Engineer: The target is RNA 2',3'-cyclic phosphodiesterase, with the sequence: MRCFIGIMLPSELKERLENFKEKLKGLPMKCKFVERENFHICLSFLGEKREEEVRRISDHMDEIARSFEPFEVKIEELKLIPNEKFIRVIAFDVKDKEKMVRLQSEIRKRIGGDSKPPHVTICRVKHIENKQAFLDEVSKLVNEGIGKMEVSKIQLIKSELSRRGPAYSIIHESSLSS

The starting minibinder is: MTPKEKVKELADKIDDEEAKEFFIELSEDFIEDAEELGFTEEQQKGTFKELYEMYKEKIEEFKLAKKYYFQ

Structure prediction before any mutation:
């Protein structure tokens, strides 16, 4: 099964991100938006895993989570990923992320996977009709913020592709504590 | 030539296996959304040509995007 370790956003921030989509709908592009229920931070992409591997990963997640206390991050600053030369993803950056990066490091050591700087994807860009006009409009949105969130758990999430985009199922959850 | 046939034609010109796999995945993902988003078959094929040119011109950016796109 294709899976990743991540954190689903709380309902309040999902609603704010959903509302933010309206500002992106005016841009000279075509994109596929992330569904409201799917807004998340990916901590480590694991790829294809067998059921016995999933059980082992889940046990390691519990061990890792017990060594971290809950912490806060900020979801703010619009980013074009990977960069302005080749734009495939529009996302919000994650700020105050020192503890999240430490958490990612422990996941990498104990479990593995591929990790990137924390971010919250809003949409996947399919086509940009006028790149300069697009960049000019995006520059007006760059300093937008969504809000703060508490990180109190990490989740093992199964990803299945569908006609509406990815469908996510939480298959294991580990609570942070010390 | 269909959009899927165009993807195969262009993918066969890609030597780097990782880039080839991503080009195919990205192009097929585009095809799945194309009707909903209002792309004609000619626009789809034009998009695949643009993606192929981005691979040739911006290999590092192209490969980097793979890691973010399907999360």
């Amino acid at each position: 099964m294709r899976c990743f370790i991540g954190i689903m956003l709380p309902s309040e921030l999902k609603e704010r991100l959903e509302n933010f989509k309206e500002k992106l709908k005016g841009l000279p592009m075509k994109c596929k938006f992330v569904e409201r229920e799917n807004f998340h931070i990916c901590l480590s992409f694991l790829g294809e895993k067998r059921e016995e591997e999933v059980r082992r990963i889940s046990d390691h997640m519990d061990e890792i989570a017990r060594s971290f206390e809950p912490f806060e991050v900020k979801i703010e600053e619009l980013k074009l990923i990977p960069n302005e030369k080749f734009i495939r993803v529009i996302a919000f950056d994650v700020k105050d992320k020192e503890k999240m990066v430490r958490l990612q490091s422990e996941i990498r050591k104990r479990i593995g996977g591929d990790s990137k700087p924390p971010h919250v994807t809003i949409c996947r860009v399919k086509h940009i009709e006028n790149k300069q006009a697009f960049l000019d409009e995006v520059s007006k949105l760059v300093n937008e913020g969504i809000g703060k969130m508490e990180v109190s758990k990490i989740q093992l999430i199964k990803s299945e592709l569908s006609r509406r985009g990815p469908a996510y199922s939480i298959i294991h959850e580990s609570s942070l504590s010390s | 030539m269909t959009p899927k046939e165009k993807v195969k034609e262009l993918a066969d010109k890609i030597d780097d296996e990782e880039a080839k796999e991503f080009f195919i995945e990205l192009s097929e993902d585009f095809i799945e959304d194309a009707e909903e988003l209002g792309f004609t078959e000619e626009q789809q094929k034009g998009t695949f040509k643009e993606l192929y040119e981005m691979y040739k011109e911006k290999i590092e950016e192209f490969k980097l995007a793979k890691k973010y796109y399907f999360q």

Analyst: All structures and binding effects here are computed predictions, not experimental measurements.

Engineer: What is the verdict on the binder mutation D29->L?

Analyst: Detrimental, by prediction, so the starting design remains the baseline. D29, on the binder's second helix, forms a salt bridge with target K126. Leucine has no charge to pair with that lysine, which may explain the loss, though the variant cannot be placed reliably on the target.

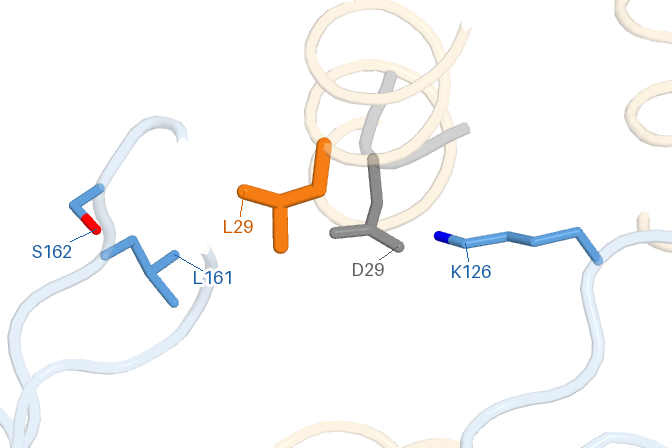
D29->L near target K126, L161 and S162, with the old side chain gray, the new one orange and target residues blue. Here and below, any dashes link polar atoms that lie close in one sampled model; some don't hold up in repeat predictions, and the text doesn't count them.

Engineer: If we swap in F30->V + A65->I, does the binder hold on any differently?

Analyst: Yes, it is predicted to hold on better, and the pair enters the baseline. On helix 2, V30 only grazes target K126, where phenylalanine rested against it. On helix 4, I65 keeps alanine's contacts with target P82 and R88 but loses F86. Among other shifts, binder D33 gains a salt bridge to target K32. Since both mutations arrive together, this round credits neither alone.

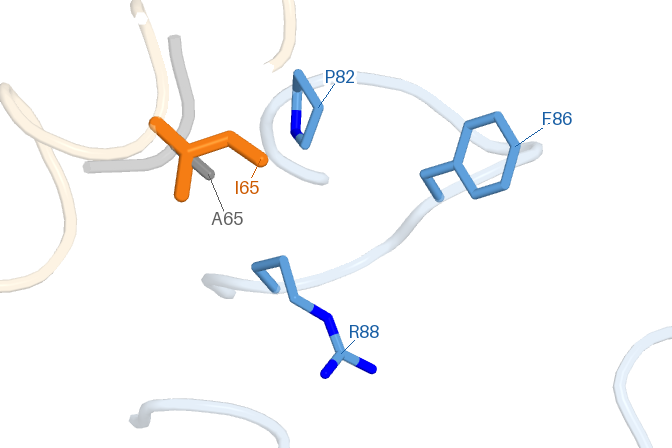
A65->I with target P82, F86 and R88.

Engineer: Rate F39->D as positive, negative or null for affinity.

Analyst: Negative, the prediction says, so F39 stays. From the loop after helix 2, its ring lies against target K30 and K126. Aspartate might seem a natural partner for lysines, but it yields no dependable model of the complex. This position probably needs to cover their hydrocarbon stems rather than pair with their charged tips.

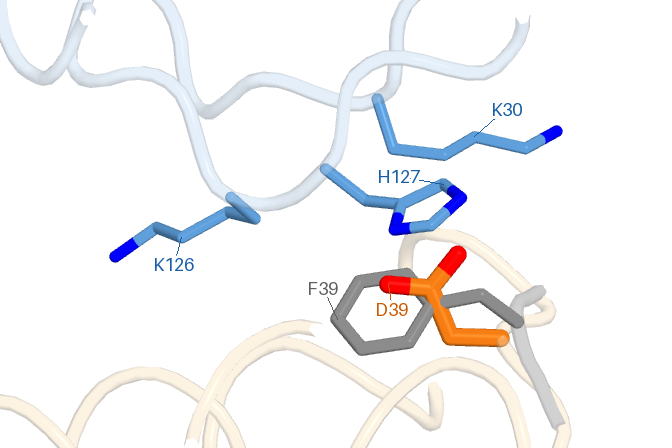
F39->D laid onto the earlier design's pose, with target K30, K126 and H127.

Engineer: Is L51->S expected to keep, gain or lose binding?

Analyst: It is expected to gain a great deal, and it becomes the baseline. Leucine on helix 3 presses against target R88, whereas serine hydrogen-bonds to it. Binder T47 also picks up a backbone hydrogen bond with R88. The smaller side chain plausibly gives the helix room to settle beside the arginine.

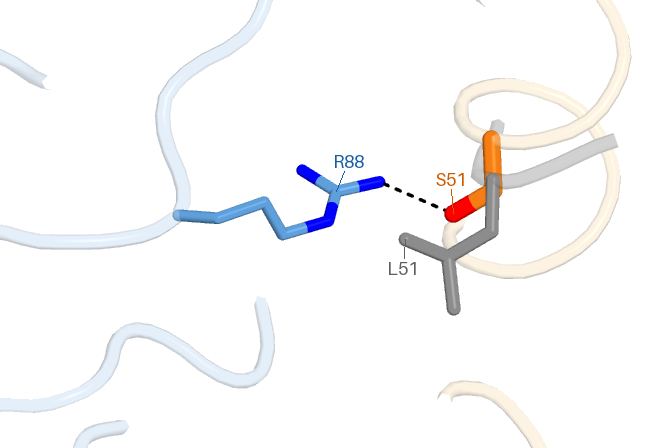
L51->S with target R88.

Engineer: Claim: F39->I and the baseline bind about equally. True or false?

Analyst: False; the variant is predicted to bind better and is carried forward. In the current baseline, F39 touches target K30, K126 and H127, while isoleucine touches just the lysines. A compact hydrophobic group may fit their stems more comfortably, but the contacts alone don't explain the gain.

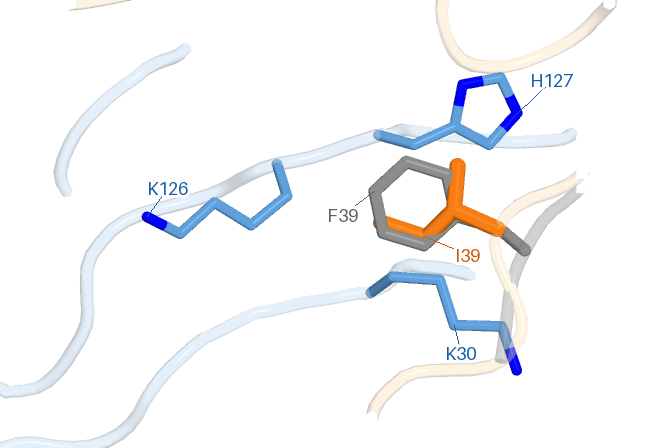
F39->I with target K30, K126 and H127.

Engineer: Verdict on E50->I?

Analyst: Detrimental in the model, so E50 is kept. This helix 3 glutamate forms a salt bridge with target R88. Isoleucine leans on target F86 instead, and binder E53 and E57 lose contact with that ring. The new hydrophobic contact seems a poor trade for the charge pair.

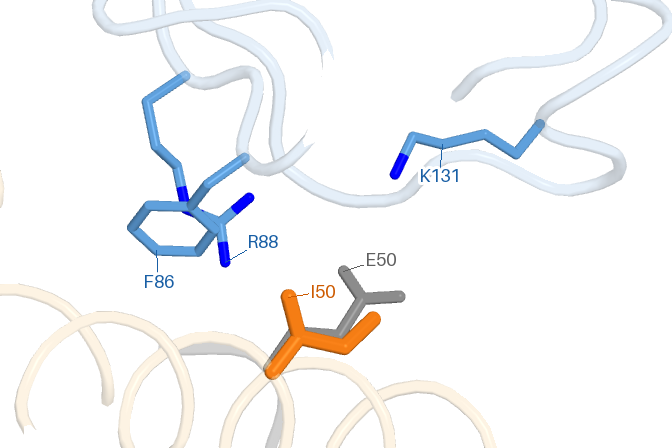
E50->I with target F86, R88 and K131.

Engineer: With L26->F + Y69->H swapped in, does the binder's grip change?

Analyst: Yes, its predicted grip is much weaker, and neither mutation is kept. On helix 2, L26 hardly reaches target R88, while phenylalanine meets both R88 and F86. On helix 4, Y69 lies against target R88 and R124 and hydrogen-bonds to K126; histidine packs and hydrogen-bonds only with R88. Binder T47 also loses its hydrogen bonds to target R88 and K126. Crowding around R88, the missing tyrosine, or both could be responsible.

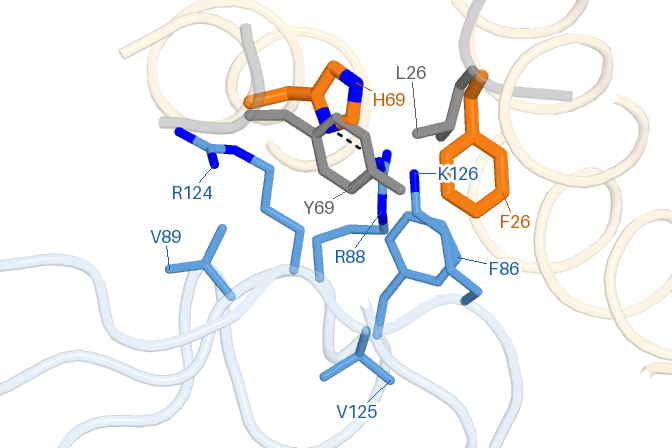
L26->F + Y69->H with target F86, R88, V89, R124, V125 and K126.

Engineer: Is S51->E positive, negative or null for affinity?

Analyst: Strongly negative, as computed, so the baseline stands. Serine hydrogen-bonds to target R88, and glutamate could in principle form a salt bridge there, yet no trustworthy bound arrangement emerges. The longer side chain may simply not fit, despite its complementary charge.

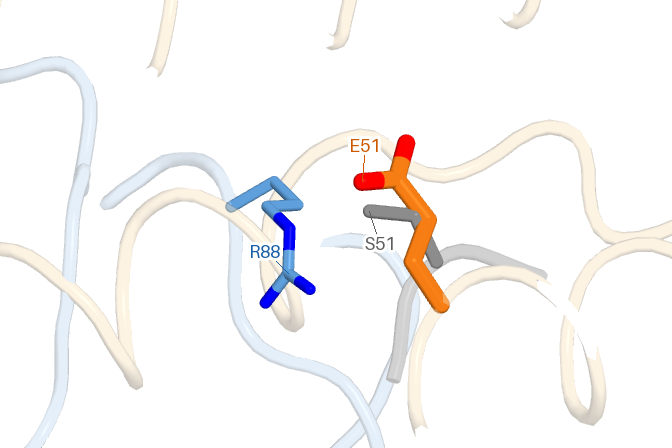
S51->E laid onto the earlier design's pose, with target R88.

Engineer: Should we expect M54->F to keep, gain or lose binding?

Analyst: Expect a large loss; M54 stays. From helix 3, methionine nestles against target P82 and F86. The phenylalanine variant's placement is too uncertain to read contacts from. My inference is that a flexible chain adapts to this surface in a way that a rigid ring cannot.

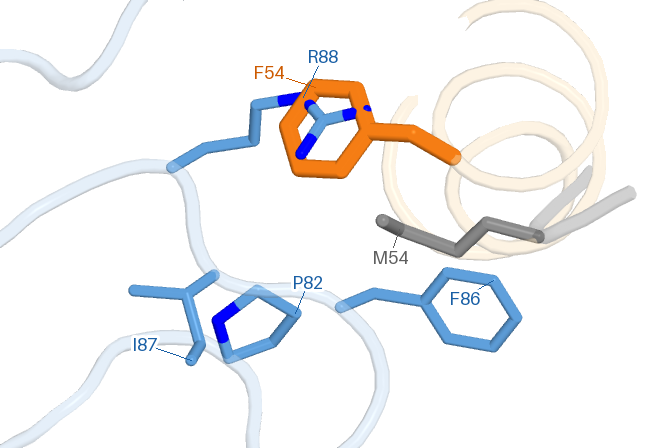
M54->F laid onto the earlier design's pose, with target P82, F86, I87 and R88.

Engineer: Claim: S51->N binds about as well as the baseline. True or false?

Analyst: False; predicted binding is far worse, and serine remains. Asparagine can form hydrogen bonds, as serine does with target R88, but the variant finds no convincing position on the target. Polarity alone appears insufficient, which again suggests a limit on size.

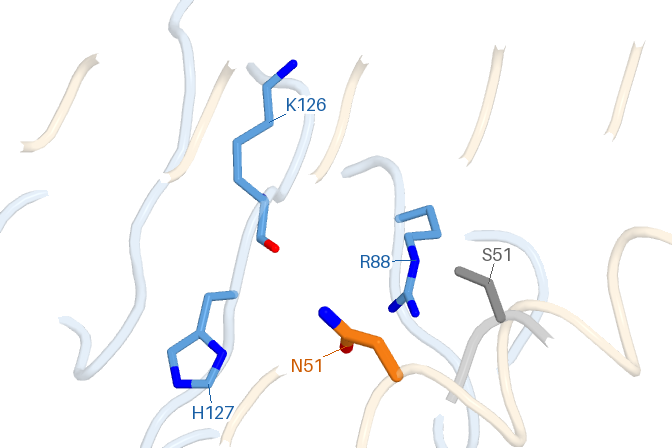
S51->N laid onto the earlier design's pose, with target R88, K126 and H127.

Engineer: Verdict on I65->A?

Analyst: Beneficial, by prediction, so alanine returns to the baseline. Isoleucine touches target P82 and R88, and alanine only P82. Binder L26 now reaches R88, and binder D33 and L37 settle against target K32, although some contacts go, including binder T47's backbone bond with R88. A small residue may let the helices seat better. This also hints that F30->V drove the earlier paired gain, though the surrounding sequence has since changed.

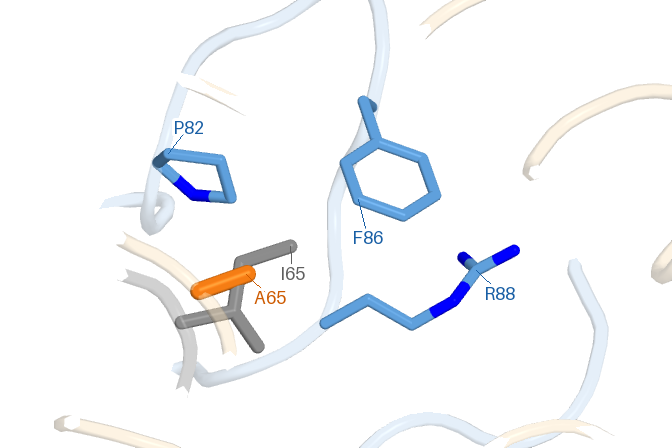
I65->A with target P82, F86 and R88.

Engineer: If we swap in Q43->F + Y69->F, does the binder hold the target differently?

Analyst: Yes, it is modelled to lose much of its hold, so both are dropped. Q43, on helix 3, touches target H127 and makes a backbone hydrogen bond with it. Binder Y69 sits against target R88, V89 and R124, with a backbone bond to R124 and a hydrogen bond to K126. The variant gives no reliable complex. Losing the tyrosine hydroxyl could matter, but that cannot be separated from adding a ring at position 43.

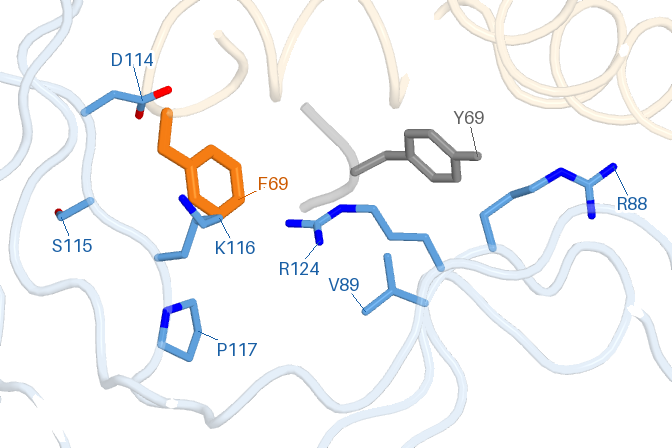
Y69->F laid onto the earlier design's pose, with target residues including R88, V89, K116 and R124.

Engineer: Rate Q71->F for affinity: positive, negative or null?

Analyst: Negative, according to the prediction, and Q71 is retained. The binder's terminal glutamine touches target F45 and hydrogen-bonds to D114 and K116. Phenylalanine keeps only the F45 contact, and backbone bonds from binder Q43 to target H127 and binder F70 to target R2 disappear. This charged patch seems to suit a polar partner.

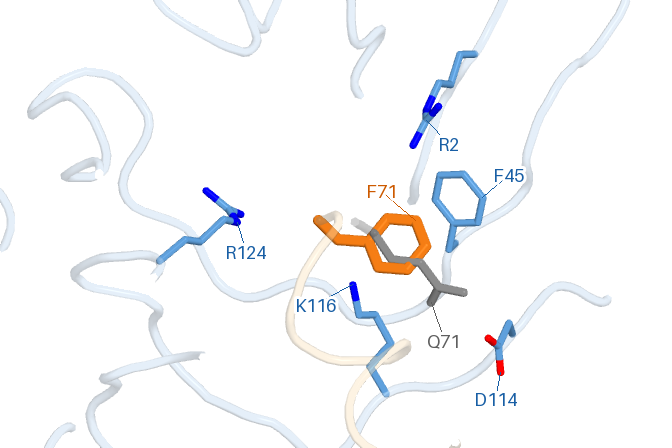
Q71->F with target R2, F45, D114, K116 and R124.

Engineer: Is S51->L likely to keep, gain or lose binding?

Analyst: It is predicted to lose heavily, leaving the baseline unchanged. In this baseline, S51 rests against target F86 rather than bonding to R88. Leucine touches both, but binder E50 loses its R88 salt bridge and its F86 contact, and binder L26 parts from R88. The extra bulk apparently disrupts its neighbors' interactions.

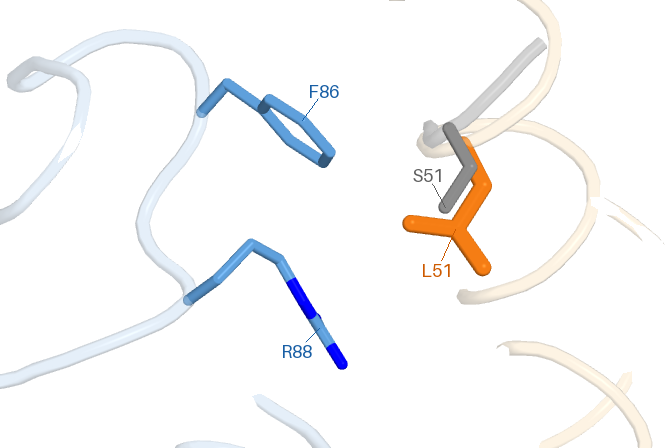
S51->L with target F86 and R88.

Engineer: Claim: S51->Y and the baseline bind about equally. True or false?

Analyst: False; computed binding is far worse, so S51 stays. Tyrosine keeps serine's contact with target F86 and adds packing and a hydrogen bond with R88. However, binder D33 and L37 no longer pack against target K32, and binder Q43 loses its backbone bond to target H127. Since bonding to R88 does not rescue it, small size best explains serine's advantage over leucine, glutamate, asparagine and tyrosine.

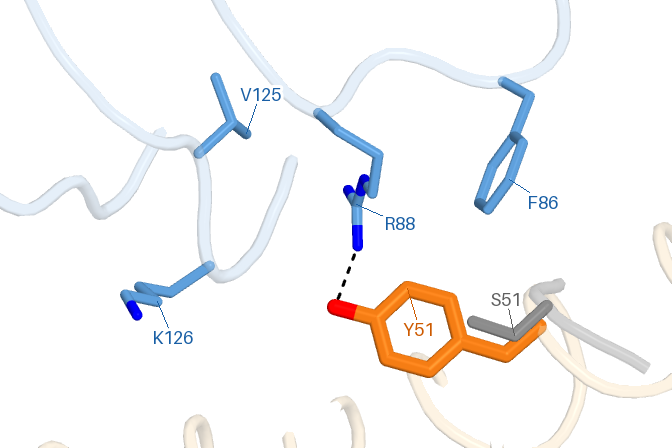
S51->Y with target F86, R88, V125 and K126.

Engineer: Which design ranks best overall?

Analyst: The one carrying F30->V + F39->I + L51->S, with alanine back at position 65. Its predicted binding is far better than the start's, and its interface is modelled with confidence. Its sequence is: MTPKEKVKELADKIDDEEAKEFFIELSEDVIEDAEELGITEEQQKGTFKESYEMYKEKIEEFKLAKKYYFQ

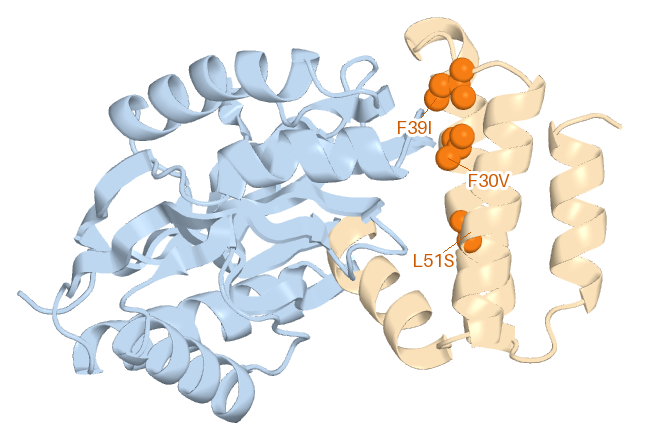
The whole final complex, with the target pale blue, the binder pale orange and side chains that differ from the start as orange spheres.

Engineer: What does this target want from a binder?

Analyst: The predictions favor acidic side chains facing its basic surface: binder D29 and D33 at target K126, E36 at K32, and E50 at R88 and K131. Of these, only D29 and E50 are probed by mutation, and both rank above a hydrophobic replacement.

They also favor nonpolar packing of the appropriate shape, with binder I39 against target K30, K126 and H127, and a flexible M54 against target K85 and F86. Binder position 51 should be small, with serine well ahead of every alternative tried, and alanine is preferred to isoleucine at 65. At the binder's tail, the models favor a polar Q71 for target D114 and K116, and probably Y69 for target R88, R124 and K126, though that tyrosine changes only in paired mutations.

They argue against removing those salt bridges, putting aspartate at binder position 39, or adding bulk beside target F86 and R88, even when the larger side chain makes more contacts of its own.